# Recognition of an ArsR-family regulator by a minibinder

The target is an ArsR-family transcriptional regulator from Enterobacter, or possibly one domain of it.

Target sequence: MADPSRVKMLCALMDGRAWTATELSAVADVAASTASGHLSRLLDGKLIACLSQGRHRYYCLSGHDVAELVEQLMGLSWSRMVQR

Starting minibinder: SNLPNEATIRVPKKFAEKVKREMPEGVEVTVRKDGDYYIVTIRIPKAKAIHVAHREDEGMLLIFIPYKEKGKYTEPAYTIEP

Co-folded model of the target and the binder:
Amino acid sequence: MADPSRVKMLCALMDGRAWTATELSAVADVAASTASGHLSRLLDGKLIACLSQGRHRYYCLSGHDVAELVEQLMGLSWSRMVQR
Amino acid sequence: SNLPNEATIRVPKKFAEKVKREMPEGVEVTVRKDGDYYIVTIRIPKAKAIHVAHREDEGMLLIFIPYKEKGKYTEPAYTIEP
Repeated sequence: MADPSRVKMLCALMDGRAWTATELSAVADVAASTASGHLSRLLDGKLIACLSQGRHRYYCLSGHDVAELVEQLMGLSWSRMVQR
Repeated sequence: SNLPNEATIRVPKKFAEKVKREMPEGVEVTVRKDGDYYIVTIRIPKAKAIHVAHREDEGMLLIFIPYKEKGKYTEPAYTIEP
């Protein structure tokens, strides 16, 4: 089963919005260290990318193909109870 | 279901009005009400992709247009400031 906080973070990114780590921590309602761990794993998996502006670092989905993949996985998770 | 060249934010009415008013030519903005908030969709038809950052605490919106490899942006293409 997918980690609920990681799912919330991915959902926040799906609409083309870039967020800071602090904002994603707040959106997912997790400690900063937990959010940082999720971001590190998502970066390593190439599902997200890091954008920089000044001293701020923002995270976004690495591409629209990833957004479509995540949307399908969310739908598959939901439709697992309905389809096979 | 966003296109790669569009992004959506959920903001208070006053900021939605500011975005709609201040966005330059070539940037499409649509707004719909969602309760006490407004859903603002920003699309740049000539861009292959955009990403939008909204720093709520500073009242800033930044639009990034990737032109190369992921994670290599250094400057936003557009900024809306308070």

All structures and binding outcomes described here are computational estimates, and none has been measured.

## The binder's C-terminal loop

The first round tries P76A, which in terms of predicted binding is a large step backward from the starting design. Binder P76 sits in a loop and rests against target Q53, and with alanine there the binder cannot be placed reliably on the target. Proline offers both a contact surface and a restrained backbone, so either loss could be responsible. The starting design remains the running best.

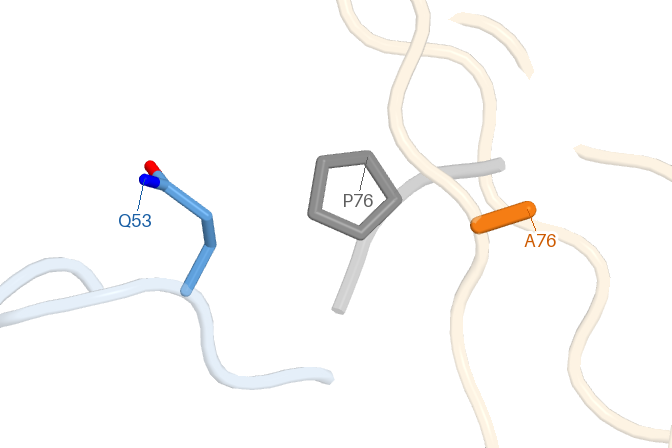
P76A beside target Q53, with the variant laid onto the earlier pose, the old side chain in gray, the new one in orange and target residues in blue. In every panel, a dashed line is a polar contact in that particular model; a bond that most other predictions lack is treated as absent in the text.

Round 2 tests E75H, and predicted binding strength seems lower than for the running best. Binder E75, in the same loop, has no lasting contact with the target, yet the binding mode becomes uncertain when histidine replaces it. The contacts do not explain the decline, and the mutation is set aside.

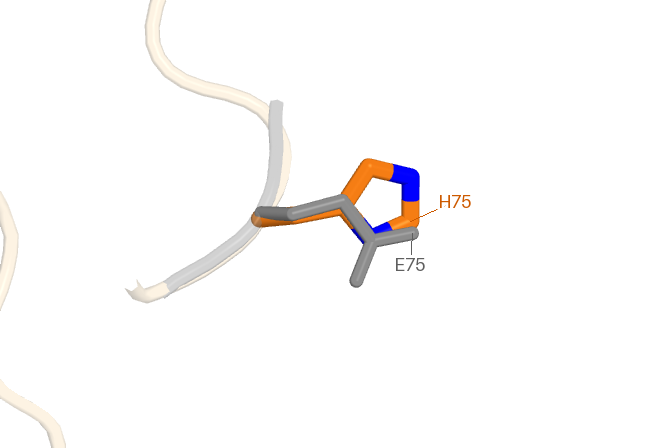
E75H, with the variant laid onto the earlier pose and no target residue near enough to draw.

Following E81K in round 3, the binder is expected to bind the target more tightly. Neither residue at this loop position holds a contact with the target, and elsewhere a backbone hydrogen bond between binder H54 and target R17 disappears. The charge reversal might act at long range or through the binder's own fold, but that is conjecture. The E81K variant becomes the running best.

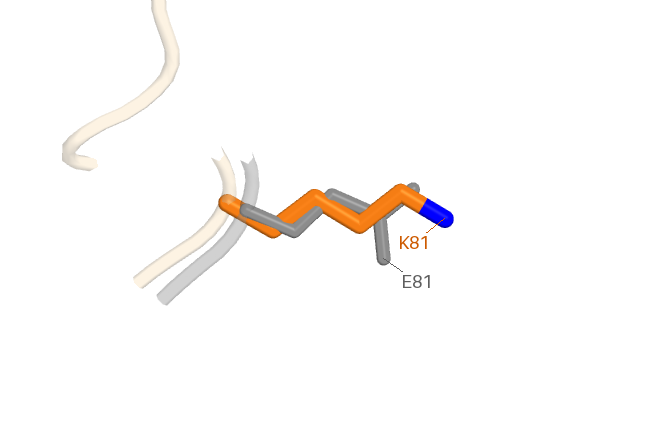
E81K, with no target residue close enough to show.

## Strands 1 and 4 and the terminal loops

In terms of predicted binding, E6D in round 4 is a major setback. Binder E6, on strand 1, only grazes target G16. Aspartate keeps the charge and is just one methylene shorter, yet the variant has no dependable placement. So faint a contact hardly accounts for this, though aspartate's lower preference for strands may matter in this version of the binder. E6 stays.

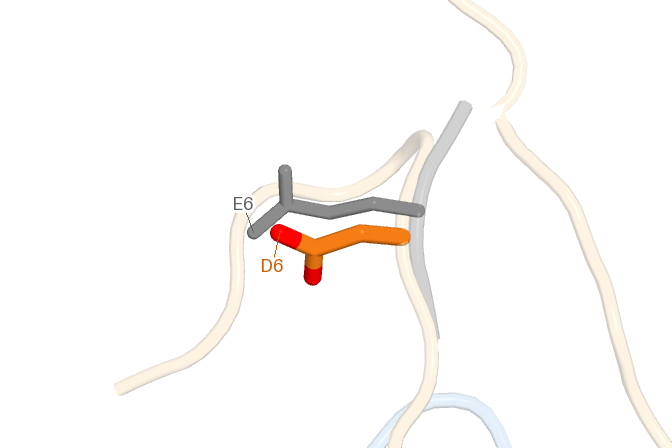
E6D, with no target residue within drawing distance.

Computed binding strength for the H54F variant of round 5 seems level with the running best. On binder strand 4, H54 brushes target R17, A18 and E23, while F54 recovers the backbone hydrogen bond to R17. That bond has now been lost in an improved design and regained without benefit, which suggests that it is not decisive. The mutation is not carried forward.

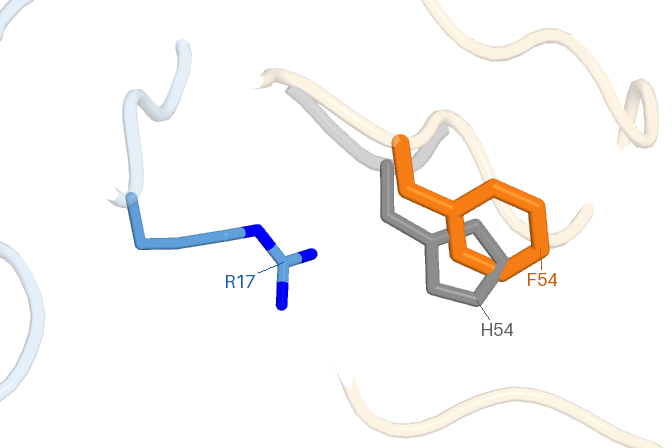
H54F beside target R17.

Following S1Q/I9K in round 6, the binder is predicted to hold the target far less tightly. Binder S1 lightly meets target H64 and E71 from the chain's tip, and I9 on strand 1 lies against target R17. The variant's position is unresolved. Lysine would put a positive charge beside that arginine in place of a nonpolar, strand-favoring side chain. This is a plausible cause, but its effect cannot be separated from that of S1Q. Both are dropped.

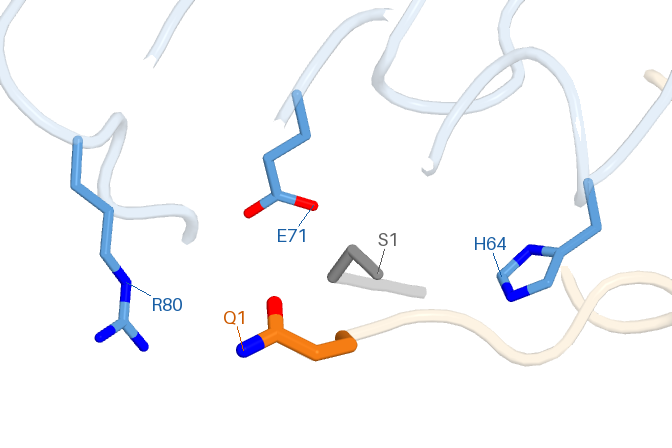
S1Q with target H64, E71 and R80.

Round 7 brings V52Q/E75Y, a large step backward in modelled binding. Binder V52, on strand 4, forms main-chain hydrogen bonds with target G16 and A18, whereas loop residue E75 has no regular partner. No trustworthy complex emerges for the variant. Glutamine has the same backbone groups, but β-branched valine may better hold them in the extended shape that pairing needs. The tyrosine could also contribute, and neither mutation is kept.

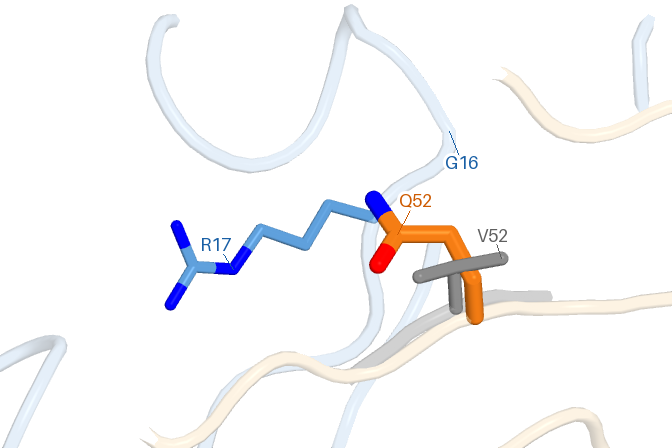
V52Q beside target G16 and R17.

## The binder's N-terminal segment

Predicted binding strength for the P4L variant of round 8 seems much lower than for the running best. Binder P4 lies in a loop, its ring against H64 on a target helix. With leucine, the binder no longer settles into a clear position. Nonpolar character alone is apparently not enough here, and the proline is retained.

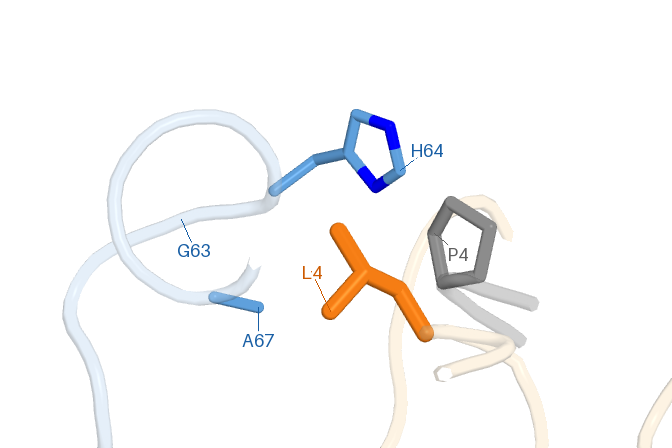
P4L with target G63, H64 and A67.

Following P4G in round 9, the binder is expected to bind much less tightly. Glycine removes the side chain that meets target H64, and the placement is again doubtful. Since a larger and a smaller residue both fare badly, the likely requirement is proline's compact ring, its restraint of the loop, or both. The running best is unchanged.

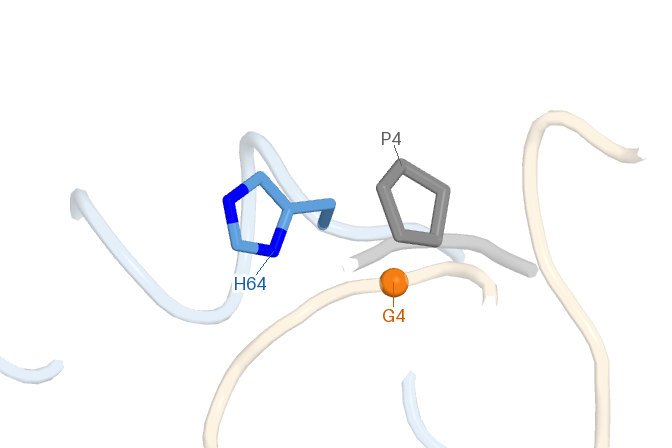
P4G beside target H64.

In terms of computed binding, P4L/Y73F in round 10 falls far behind the running best. Binder P4 contacts target H64, and Y73 on strand 7 leans on target C50 and L51. The double variant yields no reliable arrangement. Because P4L is already very damaging alone, the round says little about removing the tyrosine hydroxyl. The pair is discarded.

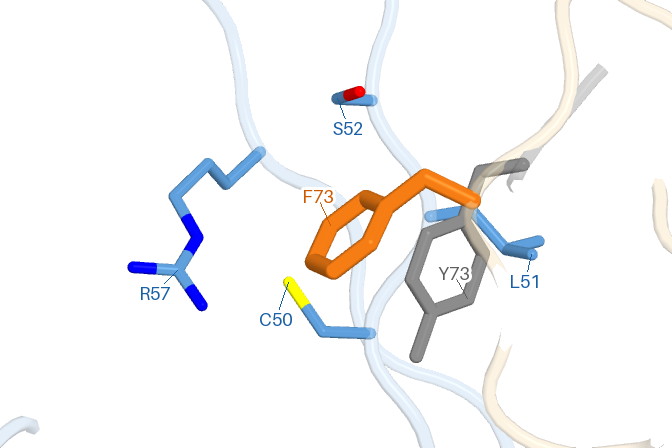
Y73F with target C50, L51, S52 and R57.

For the N2P/T8S variant of round 11, predicted binding strength seems lower than for the running best. Both original binder residues engage target D15, N2 by nestling against it from the loop and T8 by a main-chain hydrogen bond from strand 1. In the variant the binder sits differently, and neither P2 nor S8 keeps a target contact. Proline may redirect the loop, or serine may loosen the strand. Neither is adopted.

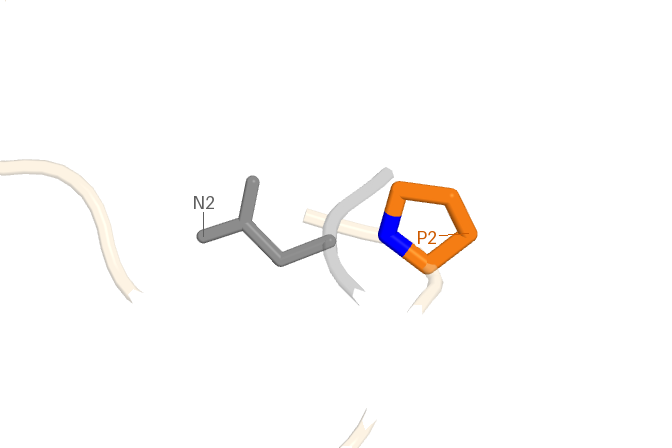
N2P, with the old binder laid onto the new pose and no target residue near enough to draw.

## Facing target Q53, H56 and Y58

Following R55G in round 12, the binder is predicted to bind the target far more tightly. Binder R55, on strand 4, looks well engaged, with hydrogen bonds to target Q53, H56 and Y58 and close packing against the latter two. G55 merely skims Y58. However, binder E56 now settles against target T20 and H56, although it also approaches the like charge of target E23, and binder F64 parts from target Q53.

Removing the long side chain may let neighboring residues seat better, or glycine may permit a more suitable backbone shape. A residue rich in contacts is not necessarily the best choice for its position. R55G joins E81K in the running best.

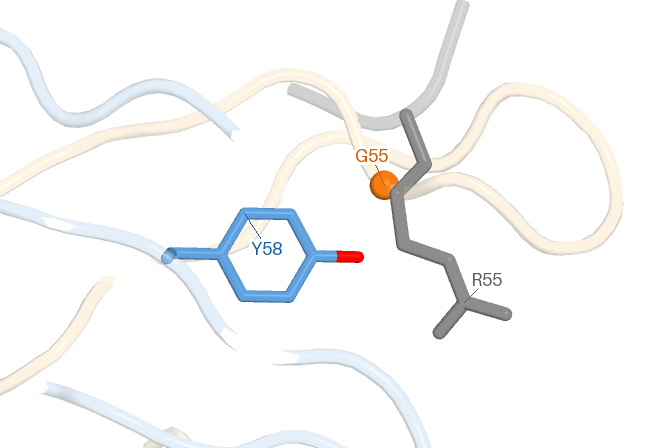
R55G beside target Y58, with the old binder laid onto the new pose.

In terms of predicted binding, M60E in round 13 is neither a gain nor a loss. On binder strand 5, either side chain makes only glancing contact with target Q53. Nearby, binder E56 leaves target T20 and E23 and forms a hydrogen bond to target H56, while a backbone hydrogen bond to target Y58 passes from binder E56 to H54. These exchanges may roughly cancel, and M60 stays.

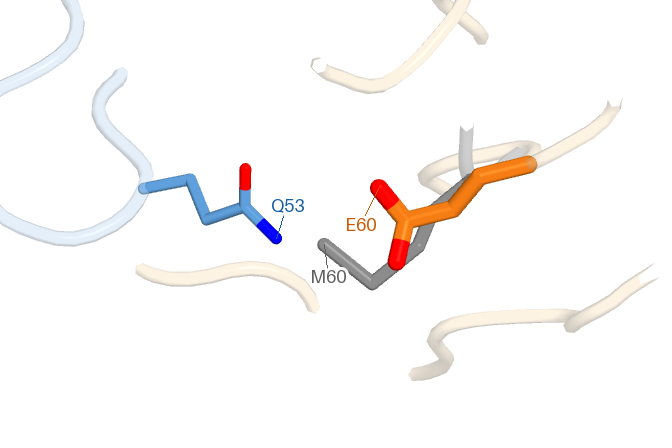
M60E beside target Q53.

## The target's G16 loop and L51 strand

Modelled binding strength for the A7N/H54Y variant of round 14 seems far lower than for the running best. On binder strand 1, N7 preserves alanine's contact with target G16 and adds a hydrogen bond to its backbone. On strand 4, Y54 keeps faint contacts with target E23 and Y58 but not R17.

Elsewhere, the main-chain bonds from binder T8 to target D15 and from binder V52 to target G16 are lost, as is the contact of binder E56 with target H56. The new side-chain bond appears to be poor compensation for disturbed backbone pairing, though either mutation could cause the disturbance. Both are left behind.

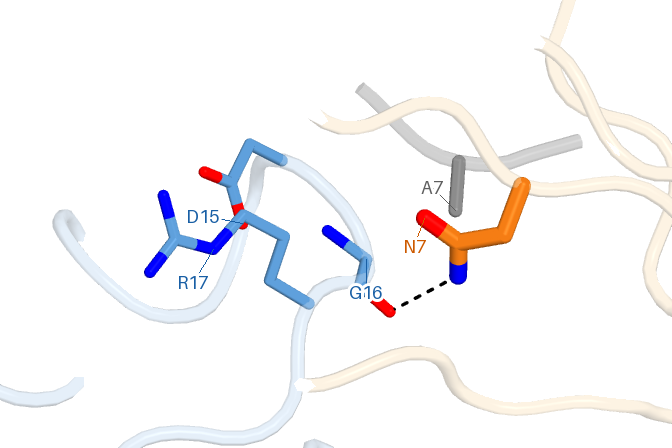
A7N with target D15, G16 and R17.

Following E6D in round 15, the binder is expected to bind about as tightly as the running best. Both glutamate and aspartate sit at the edge of contact with target D15 and G16. The same mutation is severely penalized in round 4, before R55G, so there is no fixed need for glutamate. Perhaps the improved interface tolerates a small disturbance of strand 1 that the earlier one cannot. The mutation is not retained.

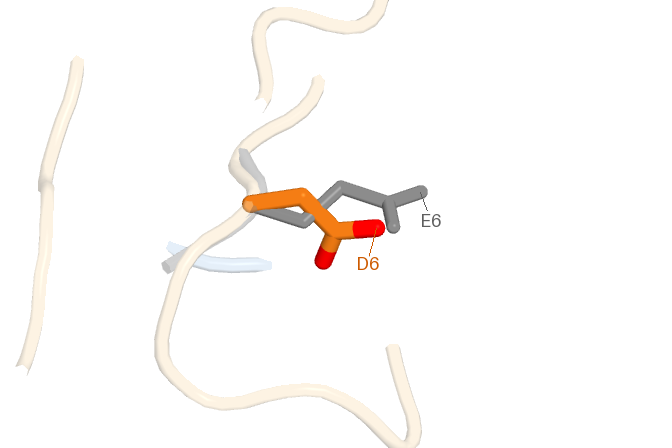
E6D, with no target residue close enough to appear.

Round 16 tries I50V/E75H, which in terms of predicted binding is an improvement over the running best. At binder loop position 50, valine grazes target G16 just as isoleucine does. Binder E75 only skirts target S52, Q53 and G54, whereas H75 lies against L51 and S52. Binder H51 also closes on target G16 and hydrogen-bonds to its backbone, and binder F64 regains target Q53. Binder E56 withdraws from target T20 and the like-charged E23, and binder D57 loses a hydrogen bond to target H56.

A largely neutral ring plausibly suits the surface around target L51 better than a carboxylate does. Yet E75H alone is unfavorable in round 2, so any benefit seems to depend on the other mutations, and I50V may share the credit. Both enter the running best.

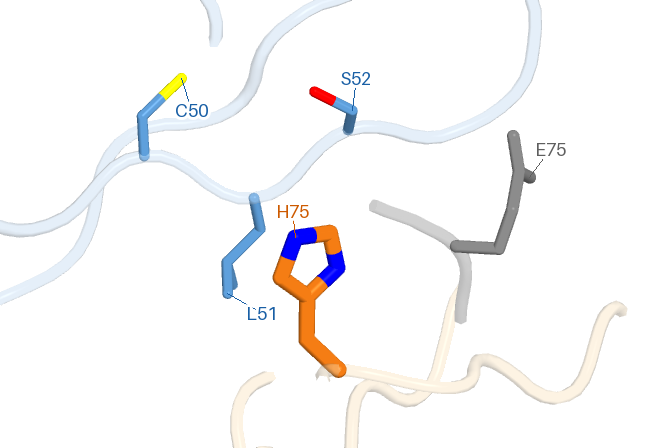
E75H with target C50, L51 and S52, the old binder laid onto the new pose.

## The binder's helix 1 and strand 7

Computed binding strength for the R21E variant of round 17 seems level with the running best. This position on binder helix 1 has no persistent target contact with either charge, which fits the neutral result. Binder E58 comes near the like charge of target E23 without evident cost. R21 is kept.

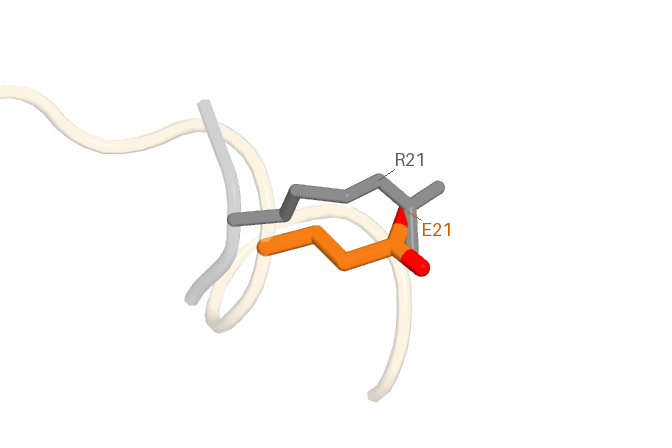
R21E, with no target residue near enough to show.

Following K72E in round 18, the binder is predicted to bind far less tightly. Neither side chain at this strand 7 position engages the target directly. Nevertheless, binder F64 loses target Q53 and Y58, and binder H75 loses target L51, while binder P76 gains contact with Q53. The charge reversal may shift the segment around binder Y73 and so loosen the adjacent packing. The mutation is rejected.

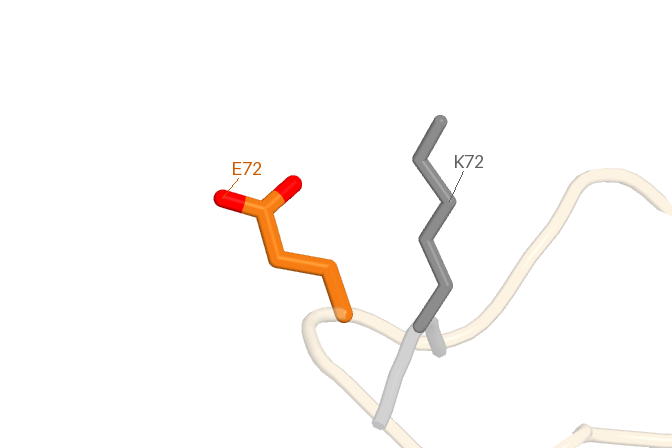
K72E, with the old binder laid onto the new pose and no target residue within drawing distance.

## The interface as a whole

The best design overall is that of round 16, I50V/R55G/E75H/E81K. Its interface is modelled with confidence, and its predicted binding is far better than that of the starting design.

Final minibinder: SNLPNEATIRVPKKFAEKVKREMPEGVEVTVRKDGDYYIVTIRIPKAKAVHVAHGEDEGMLLIFIPYKEKGKYTHPAYTIKP

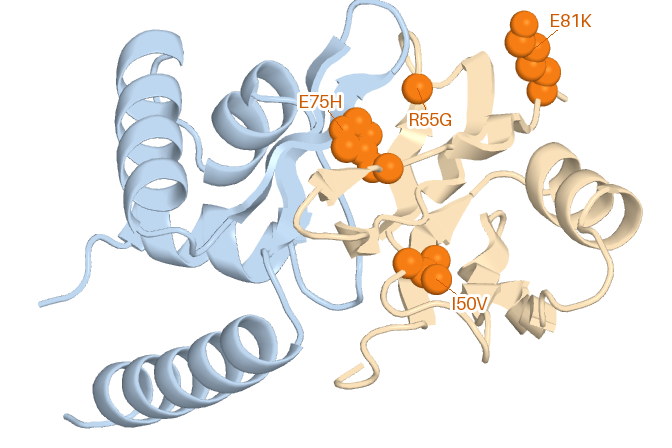
The whole final complex, with the target in pale blue, the binder in pale orange and the side chains that differ from the start as orange spheres.

The predictions favor a binder that grips the target's D15 to A18 loop through its main chain, with binder T8 bonded to D15 and binder V52 to G16 and A18. β-Branched residues probably help at both positions, although neither is tested alone. Nonpolar binder side chains flank these bonds, with A7 on target G16, I9 on R17, and A53 on A18 and Y58. Binder position 4 favors proline against target H64.

The target's strand surface at L51, Q53 and Y58 is covered by rings and nonpolar side chains from binder H51, L62, F64, P66 and Y73, joined by H75 in the final setting with V50. The predictions also prefer glycine to arginine at binder position 55, and lysine to glutamate at 72 and 81, even though neither lysine holds a target contact.

They argue against replacing P4 or, at least in the starting design, P76, and against mutations that trade backbone pairing for a side-chain hydrogen bond. More tentatively, they disfavor a positive charge at binder position 9 beside target R17, and a long polar side chain at binder position 52.